# Fitting a minibinder to a helical surface of a KhpB domain protein

A protein surface that mixes aliphatic side chains with lysine and arginine poses a double problem. A binder has to shield the oily groups from water while leaving the charges either solvated or paired. Here that surface, formed mostly by helices, belongs to the RNA-binding protein KhpB N-terminal domain-containing protein from Candidatus Cloacimonadota.

Target sequence: MSEEEYLIETGKSIEDAIQKAIKKLKCTQEEIEVEILEEKRKRNIFGLRSPTVTVKVTVKNELSKIKLIIENILSLMKIQGEVFQKKEGSANIITIYTAGYDGLLIGRGGKTLDALQYIVSKIARKSGINIPFYITVGNYKRPYNKSKNELQ

Starting minibinder, 89 residues: DYEVIAEALLFVALVGDDPEIEDDIDKALEAVVKYLDGEIDEEKALKILIKYVDVFIKKTKNPKKKAFLKKLKEILEEDLEKVKKKKKQ

The two are predicted to dock like this:
């Protein structure tokens, strides 16, 4: 079952709501799809109507969808951080920089980061995302494991 | 949706540097995986996480870690009560 990653945003106009969503998603307008959910006009005390627009913004790009998953998890963990994506050759690398919580996300021997990688990979697969990706934190380098690199 | 996941990752982060508990970390992560696979519901996943958090509150001797684990337990219990109320509606 595929579930799309999205953000519900409100604003004074369609453009205002889109710009708010773009800032939160840290993406470009070309990377999103927008669906208008609601257009309301609220009356203020003086009888003037103030428009309120609600949009559903869906991320088109599979790597951007993974970035959104990670950002949602970090937000719920109360960890303020920035998530960057980079393609190096055929590798999709997602790097997290936090405000003082890099060590917490890495854990002893990278165990916490490995758990994050595994869980995010599982969520992505359930959402129909099958591209390979690698999550890291700051400049952390995972210990090399020769047994995992040998195809037998 | 992601609350159980975030809480489990916080738990792993808090206890993951203690060499005496690696097996129990794997068991806590297994509960999250089973939840994601639909084998258990959110209520059962939360109950399992609370069980392991309780174990580590008793085991840890670091007072800062213990205080944080107690706070995480409170959050898990609040989420469990929210999930129970939703089932009755």
């Amino acid at each position: 079952m595929s579930e799309e990653e999205y953000l519900i945003e409100t604003g004074k106009s369609i453009e205002d709501a889109i710009q708010k969503a773009i800032k939160k998603l840290k993406c470009t307008q070309e990377e999103i799809e927008v669906e208008i959910l609601e257009e309301k006009r609220k009356r203020n005390i003086f009888g003037l109507r103030s428009p309120t627009v609600t949009v559903k913004v869906t991320v088109k790009n599979e790597l951007s969808k993974i970035k959104l998953i990670i950002e949602n998890i970090l937000s719920l963990m109360k960890i303020q951080g920035e998530v960057f994506q980079k393609k190096e050759g055929s590798a999709n690398i997602i790097t997290i920089y936090t405000a003082g919580y890099d060590g917490l996300l890495i854990g002893r021997g990278g165990k916490t980061l490995d758990a994050l990688q595994y869980i995010v990979s599982k969520i992505a697969r359930k959402s129909g995302i099958n591209i390979p990706f690698y999550i890291t934190v700051g400049n952390y380098k995972r210990p090399y494991n020769k047994s995992k690199n040998e195809l037998q | 949706d992601y609350e159980v996941i975030a809480e489990a990752l916080l738990f792993v982060a808090l206890v993951g540097d203690d060499p005496e508990i690696e097996d129990d970390i794997d068991k806590a992560l297994e509960a999250v995986v089973k939840y994601l696979d639909g084998e258990i519901d959110e209520e059962k996943a939360l109950k399992i996480l609370i069980k392991y958090v309780d174990v580590f509150i008793k085991k840890t001797k670091n007072p800062k870690k213990k205080a944080f684990l107690k706070k995480l337990k409170e959050i898990l219990e609040e989420d469990l009560e929210k999930v129970k109320k939703k089932k009755k509606q």

All structures and binding changes described here are computational predictions, not experimental observations.

The binder meets the target mainly through its first two helices and nearby loops. Each candidate makes one or more substitutions in the current lead, the best design so far, and is compared with it. Substitutions always refer to the binder.

## Candidate 1: E22G

Glu22, in the binder's second helix, only grazes target Lys111. With E22G, the predicted association seems to hold, and the current lead is unchanged. Gly22 is just as marginal a neighbour of Lys111, which suggests that the glutamate contributes little in this design.

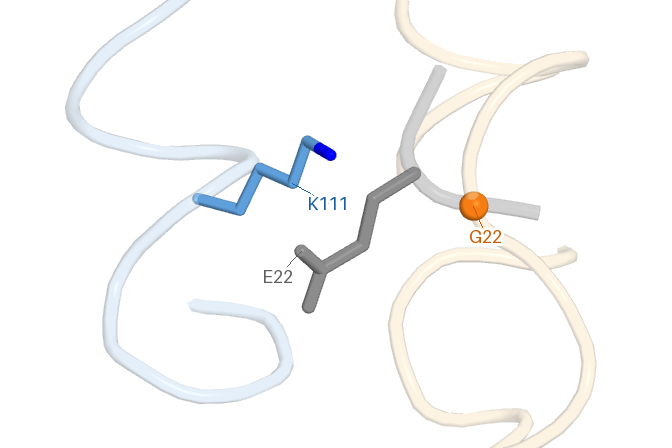
E22G beside target Lys111, with the old side chain gray, the new one orange and target residues blue. The close-ups each come from a single predicted structure, whose polar contacts are dashed; a bond that most other predictions lack is treated as absent in the text.

## Candidate 2: Y2E

Tyr2, in the binder's N-terminal loop, rests against target Ile69, Asn72, Ile73 and Ile123. Per the model, binding after Y2E moves downward, so tyrosine stays. The variant cannot be placed reliably on the target. A carboxylate is probably a poor substitute for an aromatic ring among isoleucines.

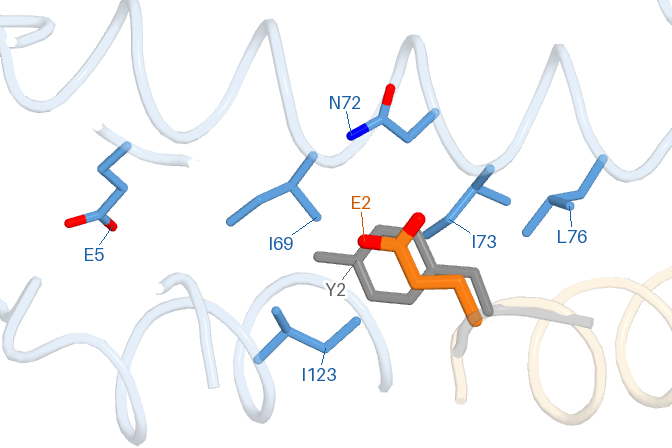
Y2E with target Ile69, Asn72, Ile73 and Ile123.

## Candidate 3: Y2G

Y2G removes the side chain that covers this same patch. The predicted effect is weaker binding, and the substitution is dropped. Again no dependable bound structure emerges. Since glycine adds no charge, loss of the ring may explain both results.

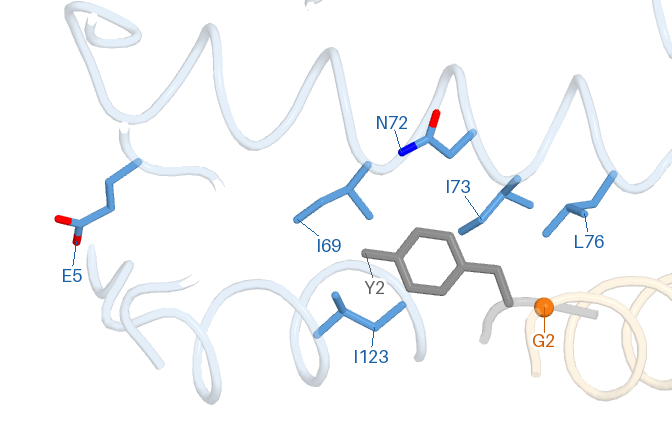
Y2G with target Ile69, Asn72, Ile73 and Ile123.

## Candidate 4: L10K

Leu10, in the binder's first helix, lies against target Met77. After L10K, the computed affinity is about the same, and the current lead keeps leucine. Lys10 also contacts Met77, plausibly using its methylene groups while its charged tip stays in water.

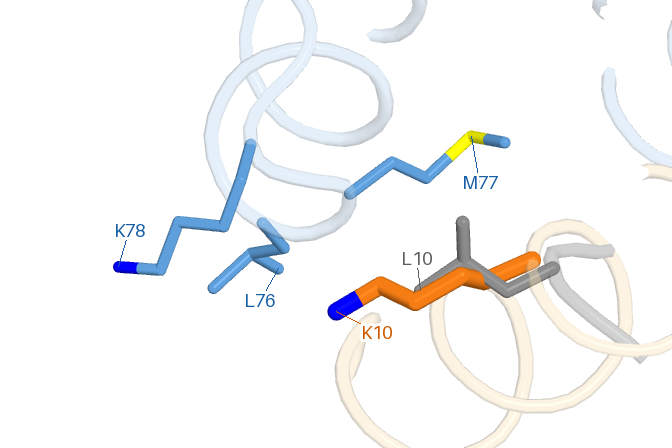
L10K with target Leu76, Met77 and Lys78.

## Candidate 5: L36I

Leu36, in the binder's second helix, touches target Ile123 and makes a backbone hydrogen bond to target Lys126. With L36I, the modelled association seems to improve, and this becomes the current lead. Ile36 lacks the hydrogen bond but meets target Lys122 as well as Ile123. Branching closer to the backbone may fit the hydrocarbon surfaces of that pair better.

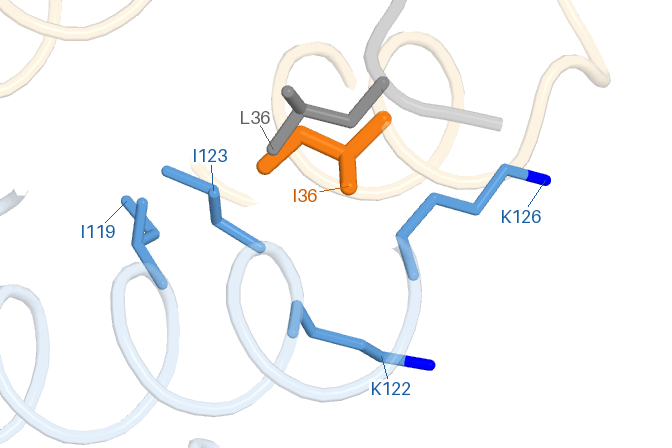
L36I with target Ile119, Lys122, Ile123 and Lys126.

## Candidate 6: Y2N

In the current lead, Tyr2 contacts target Ile69, Asn72 and Ile123. Per the model, binding moves downward after Y2N, which is set aside. Asn2 only brushes target Leu76. A short polar amide apparently cannot cover the surface that the ring does.

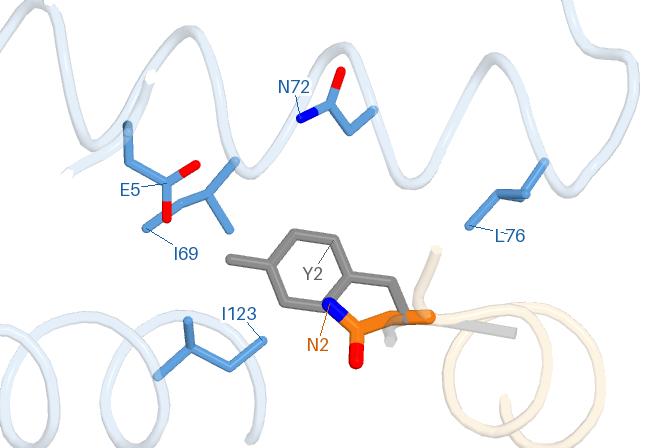
Y2N with target Ile69, Asn72, Leu76 and Ile123.

## Candidate 7: E3L

Glu3, early in the binder's first helix, now makes only glancing contact with target Leu76. The expected effect of E3L is stronger binding, and it is carried forward with L36I. Leu3 hardly touches Leu76 either, although binder Ile5 gains contact with target Ile119. Removing a charge beside a nonpolar patch may help, but the local contacts do not settle the cause.

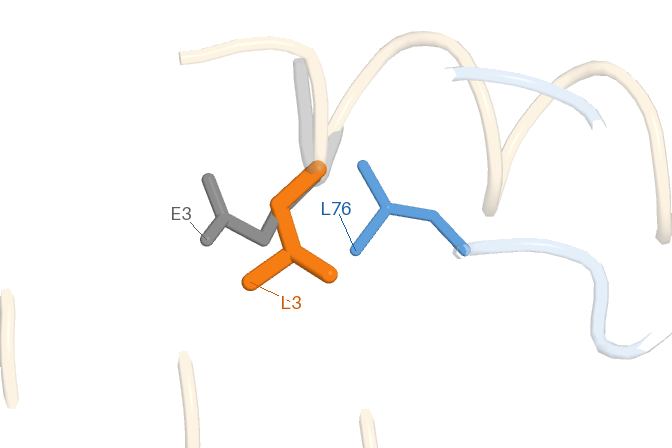
E3L beside target Leu76.

## Candidate 8: D37E

Asp37, in the binder's second helix, scarcely reaches target Lys126. After D37E, the predicted affinity is higher, and the substitution joins the current lead. Glu37 forms a backbone hydrogen bond to Lys126, while binder Ile5 loses its contact with target Ile119. The charge is unchanged, so the gain may reflect how the helix sits, or glutamate's greater preference for helices.

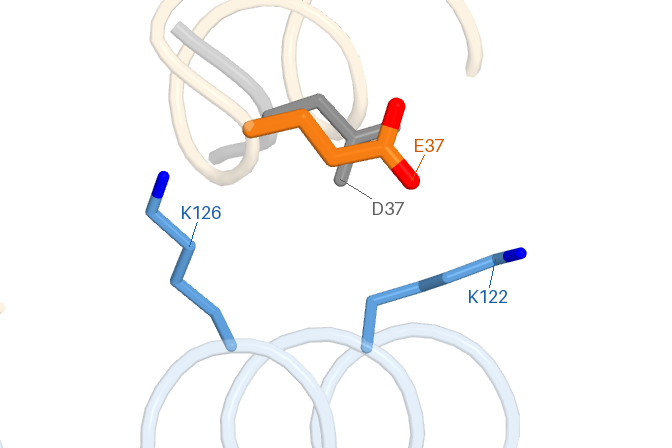
D37E with target Lys122 and Lys126.

## Candidate 9: Y2N

Y2N now enters the E3L/L36I/D37E background, where Tyr2 lies against target Ile69, Asn72, Ile73 and Ile123. With this substitution, the computed association seems to deteriorate, and tyrosine is retained. Asn2 hydrogen bonds to Asn72 and touches Ile73. That polar bond apparently does not repay the loss of broader nonpolar contact.

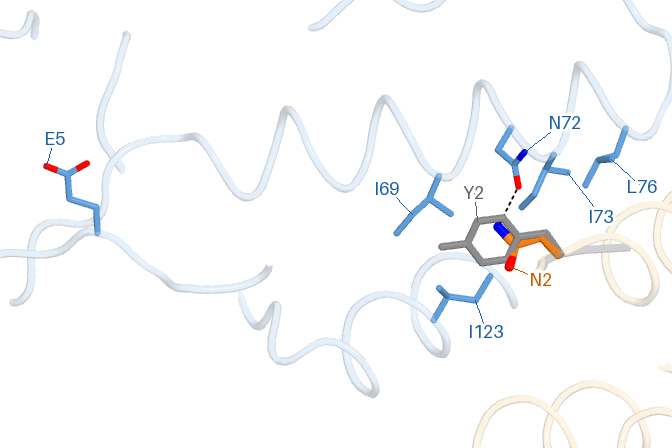
Y2N with target Ile69, Asn72, Ile73 and Ile123.

## Candidate 10: A6R

Ala6, in the binder's first helix, sets its methyl group against target Leu76. Per the model, binding after A6R moves sharply downward, so alanine stays. There is no trustworthy bound arrangement to inspect. A long, charged side chain probably finds neither room nor solvation here.

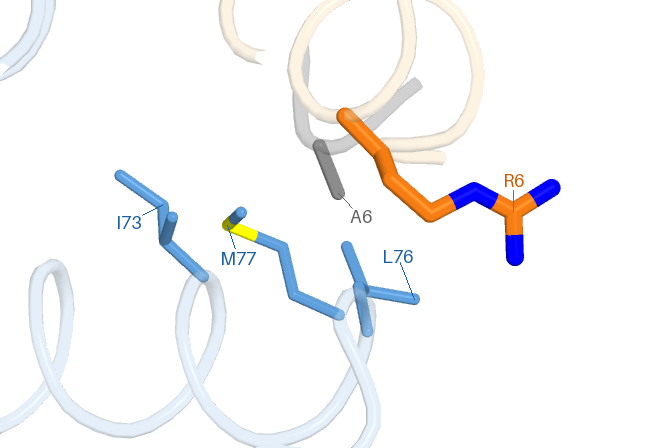
A6R with target Ile73, Leu76 and Met77.

## Candidate 11: A13Y/I36L

Binder Ala13, in the first helix, touches target Leu104, while binder Ile36 meets target Ile119, Lys122 and Ile123. The predicted effect of A13Y/I36L is much weaker binding, and neither substitution is kept. The variant's placement is uncertain. Tyrosine may crowd Leu104, and I36L reverses an earlier predicted gain, but this candidate cannot separate their effects.

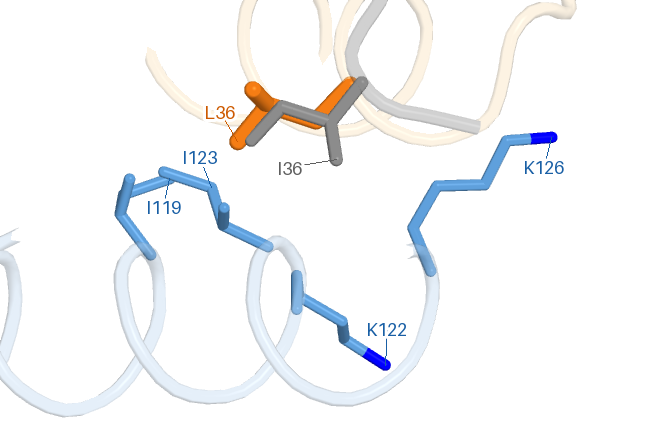
I36L, with the variant laid onto the earlier design's pose, beside target Ile119, Lys122, Ile123 and Lys126.

## Candidate 12: A13G

A13G deletes the methyl group that meets target Leu104. After this substitution, the modelled affinity is lower, and the current lead stands. Gly13 only skims target Leu104 and Thr112. Elsewhere, binder Ile5 regains target Ile119, and binder Asp26 forms a salt bridge with target Lys111. These gains seem insufficient to offset the missing methyl group and glycine's tendency to loosen a helix.

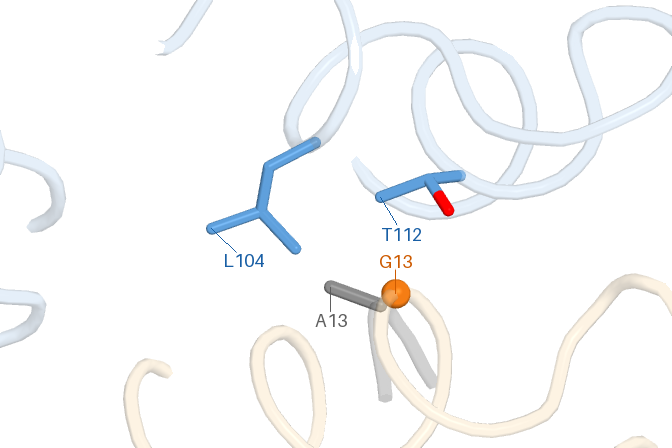
A13G with target Leu104 and Thr112.

## Candidate 13: I5A/F11M

In the binder's first helix, Ile5 contacts target Ile73 and Ile123, whereas Phe11 has no persistent target partner. With I5A/F11M, the predicted association seems to improve, and both substitutions enter the current lead.

Ala5 only grazes target Ile119 and Ile123, and Met11 makes no lasting contact. Binder Leu9 gains contact with target Ile119, while binder Leu29 loses target Ala115. The helices may settle differently against the target, but neither substitution can be credited alone.

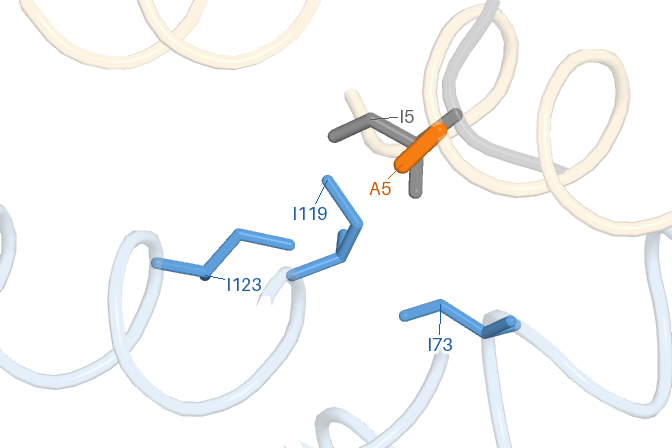
I5A with target Ile73, Ile119 and Ile123.

## Candidate 14: L29Q

Leu29, in the binder's second helix, now leans on target Ile119. In the model, binding after L29Q moves far downward, so leucine remains. Gln29 makes only faint contact with target Ala115 and Tyr118, and binder Ile36 also loses Ile119. A polar amide probably disrupts the hydrophobic cluster around that isoleucine.

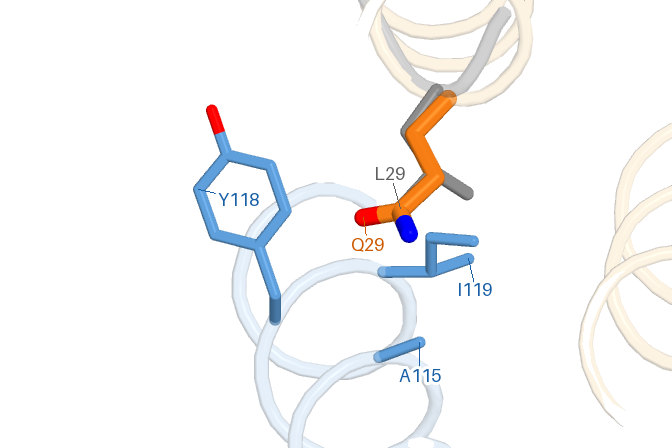
L29Q with target Ala115, Tyr118 and Ile119.

## Candidate 15: A13W

A13W puts an indole where the binder's alanine meets target Leu104. After this substitution, the predicted affinity is much lower, and alanine is kept. Trp13 still lies against Leu104, so the contacts alone do not explain the drop. Together with the glycine and tyrosine candidates, it suggests a space that suits a methyl group but cannot comfortably hold a ring.

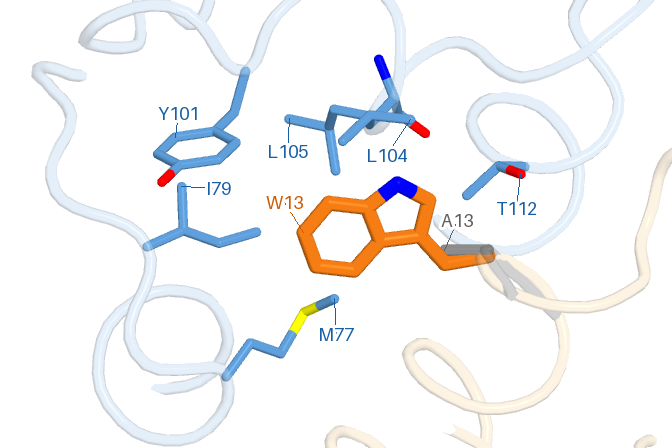
A13W with target Met77, Ile79, Tyr101, Leu104, Leu105 and Thr112.

## The final design: E3L/I5A/F11M/L36I/D37E

The best design overall is candidate 13. It is predicted to bind far better than the starting design, and its interface is modelled with confidence.

Final sequence: DYLVAAEALLMVALVGDDPEIEDDIDKALEAVVKYIEGEIDEEKALKILIKYVDVFIKKTKNPKKKAFLKKLKEILEEDLEKVKKKKKQ

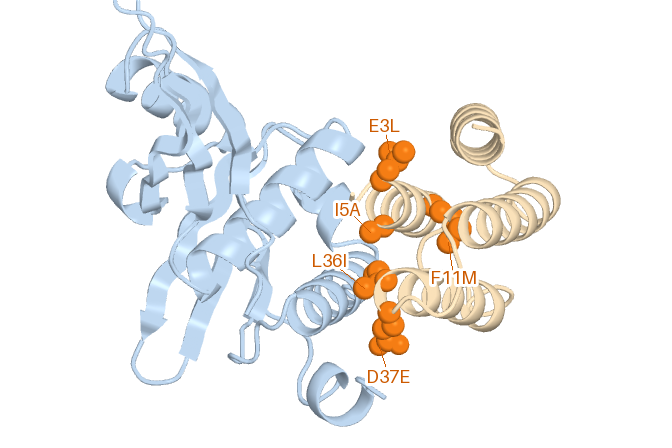
The whole final complex, with the target pale blue, the binder pale orange and side chains that differ from the start as orange spheres.

## What this target wants from a binder

The predictions favor a closely fitted nonpolar face. Binder Tyr2 covers the target patch around Ile69, Ile73 and Ile123, and outperforms glutamate, asparagine and glycine in the model. Binder Leu9, Leu29, Val32 and Ile36 surround target Ile119, with leucine preferred to glutamine at position 29 and isoleucine to leucine at 36. Positions 9 and 32 are untested.

Small side chains are favored where the binder's first helix faces target Leu76 and Leu104, with alanine the best tried at positions 6 and 13. The model also favors binder Leu3, and Ala5 together with Met11, for less certain reasons.

Charge appears best placed around this core. Binder Glu37 is preferred to aspartate near target Lys126, and position 10 tolerates lysine. Binder Glu22 pairs with target Lys111 in the final model, although it seems dispensable in the starting design.

The predictions argue against removing the ring at binder position 2, adding bulk at 6 or 13, trimming 13 to glycine, or making 29 polar.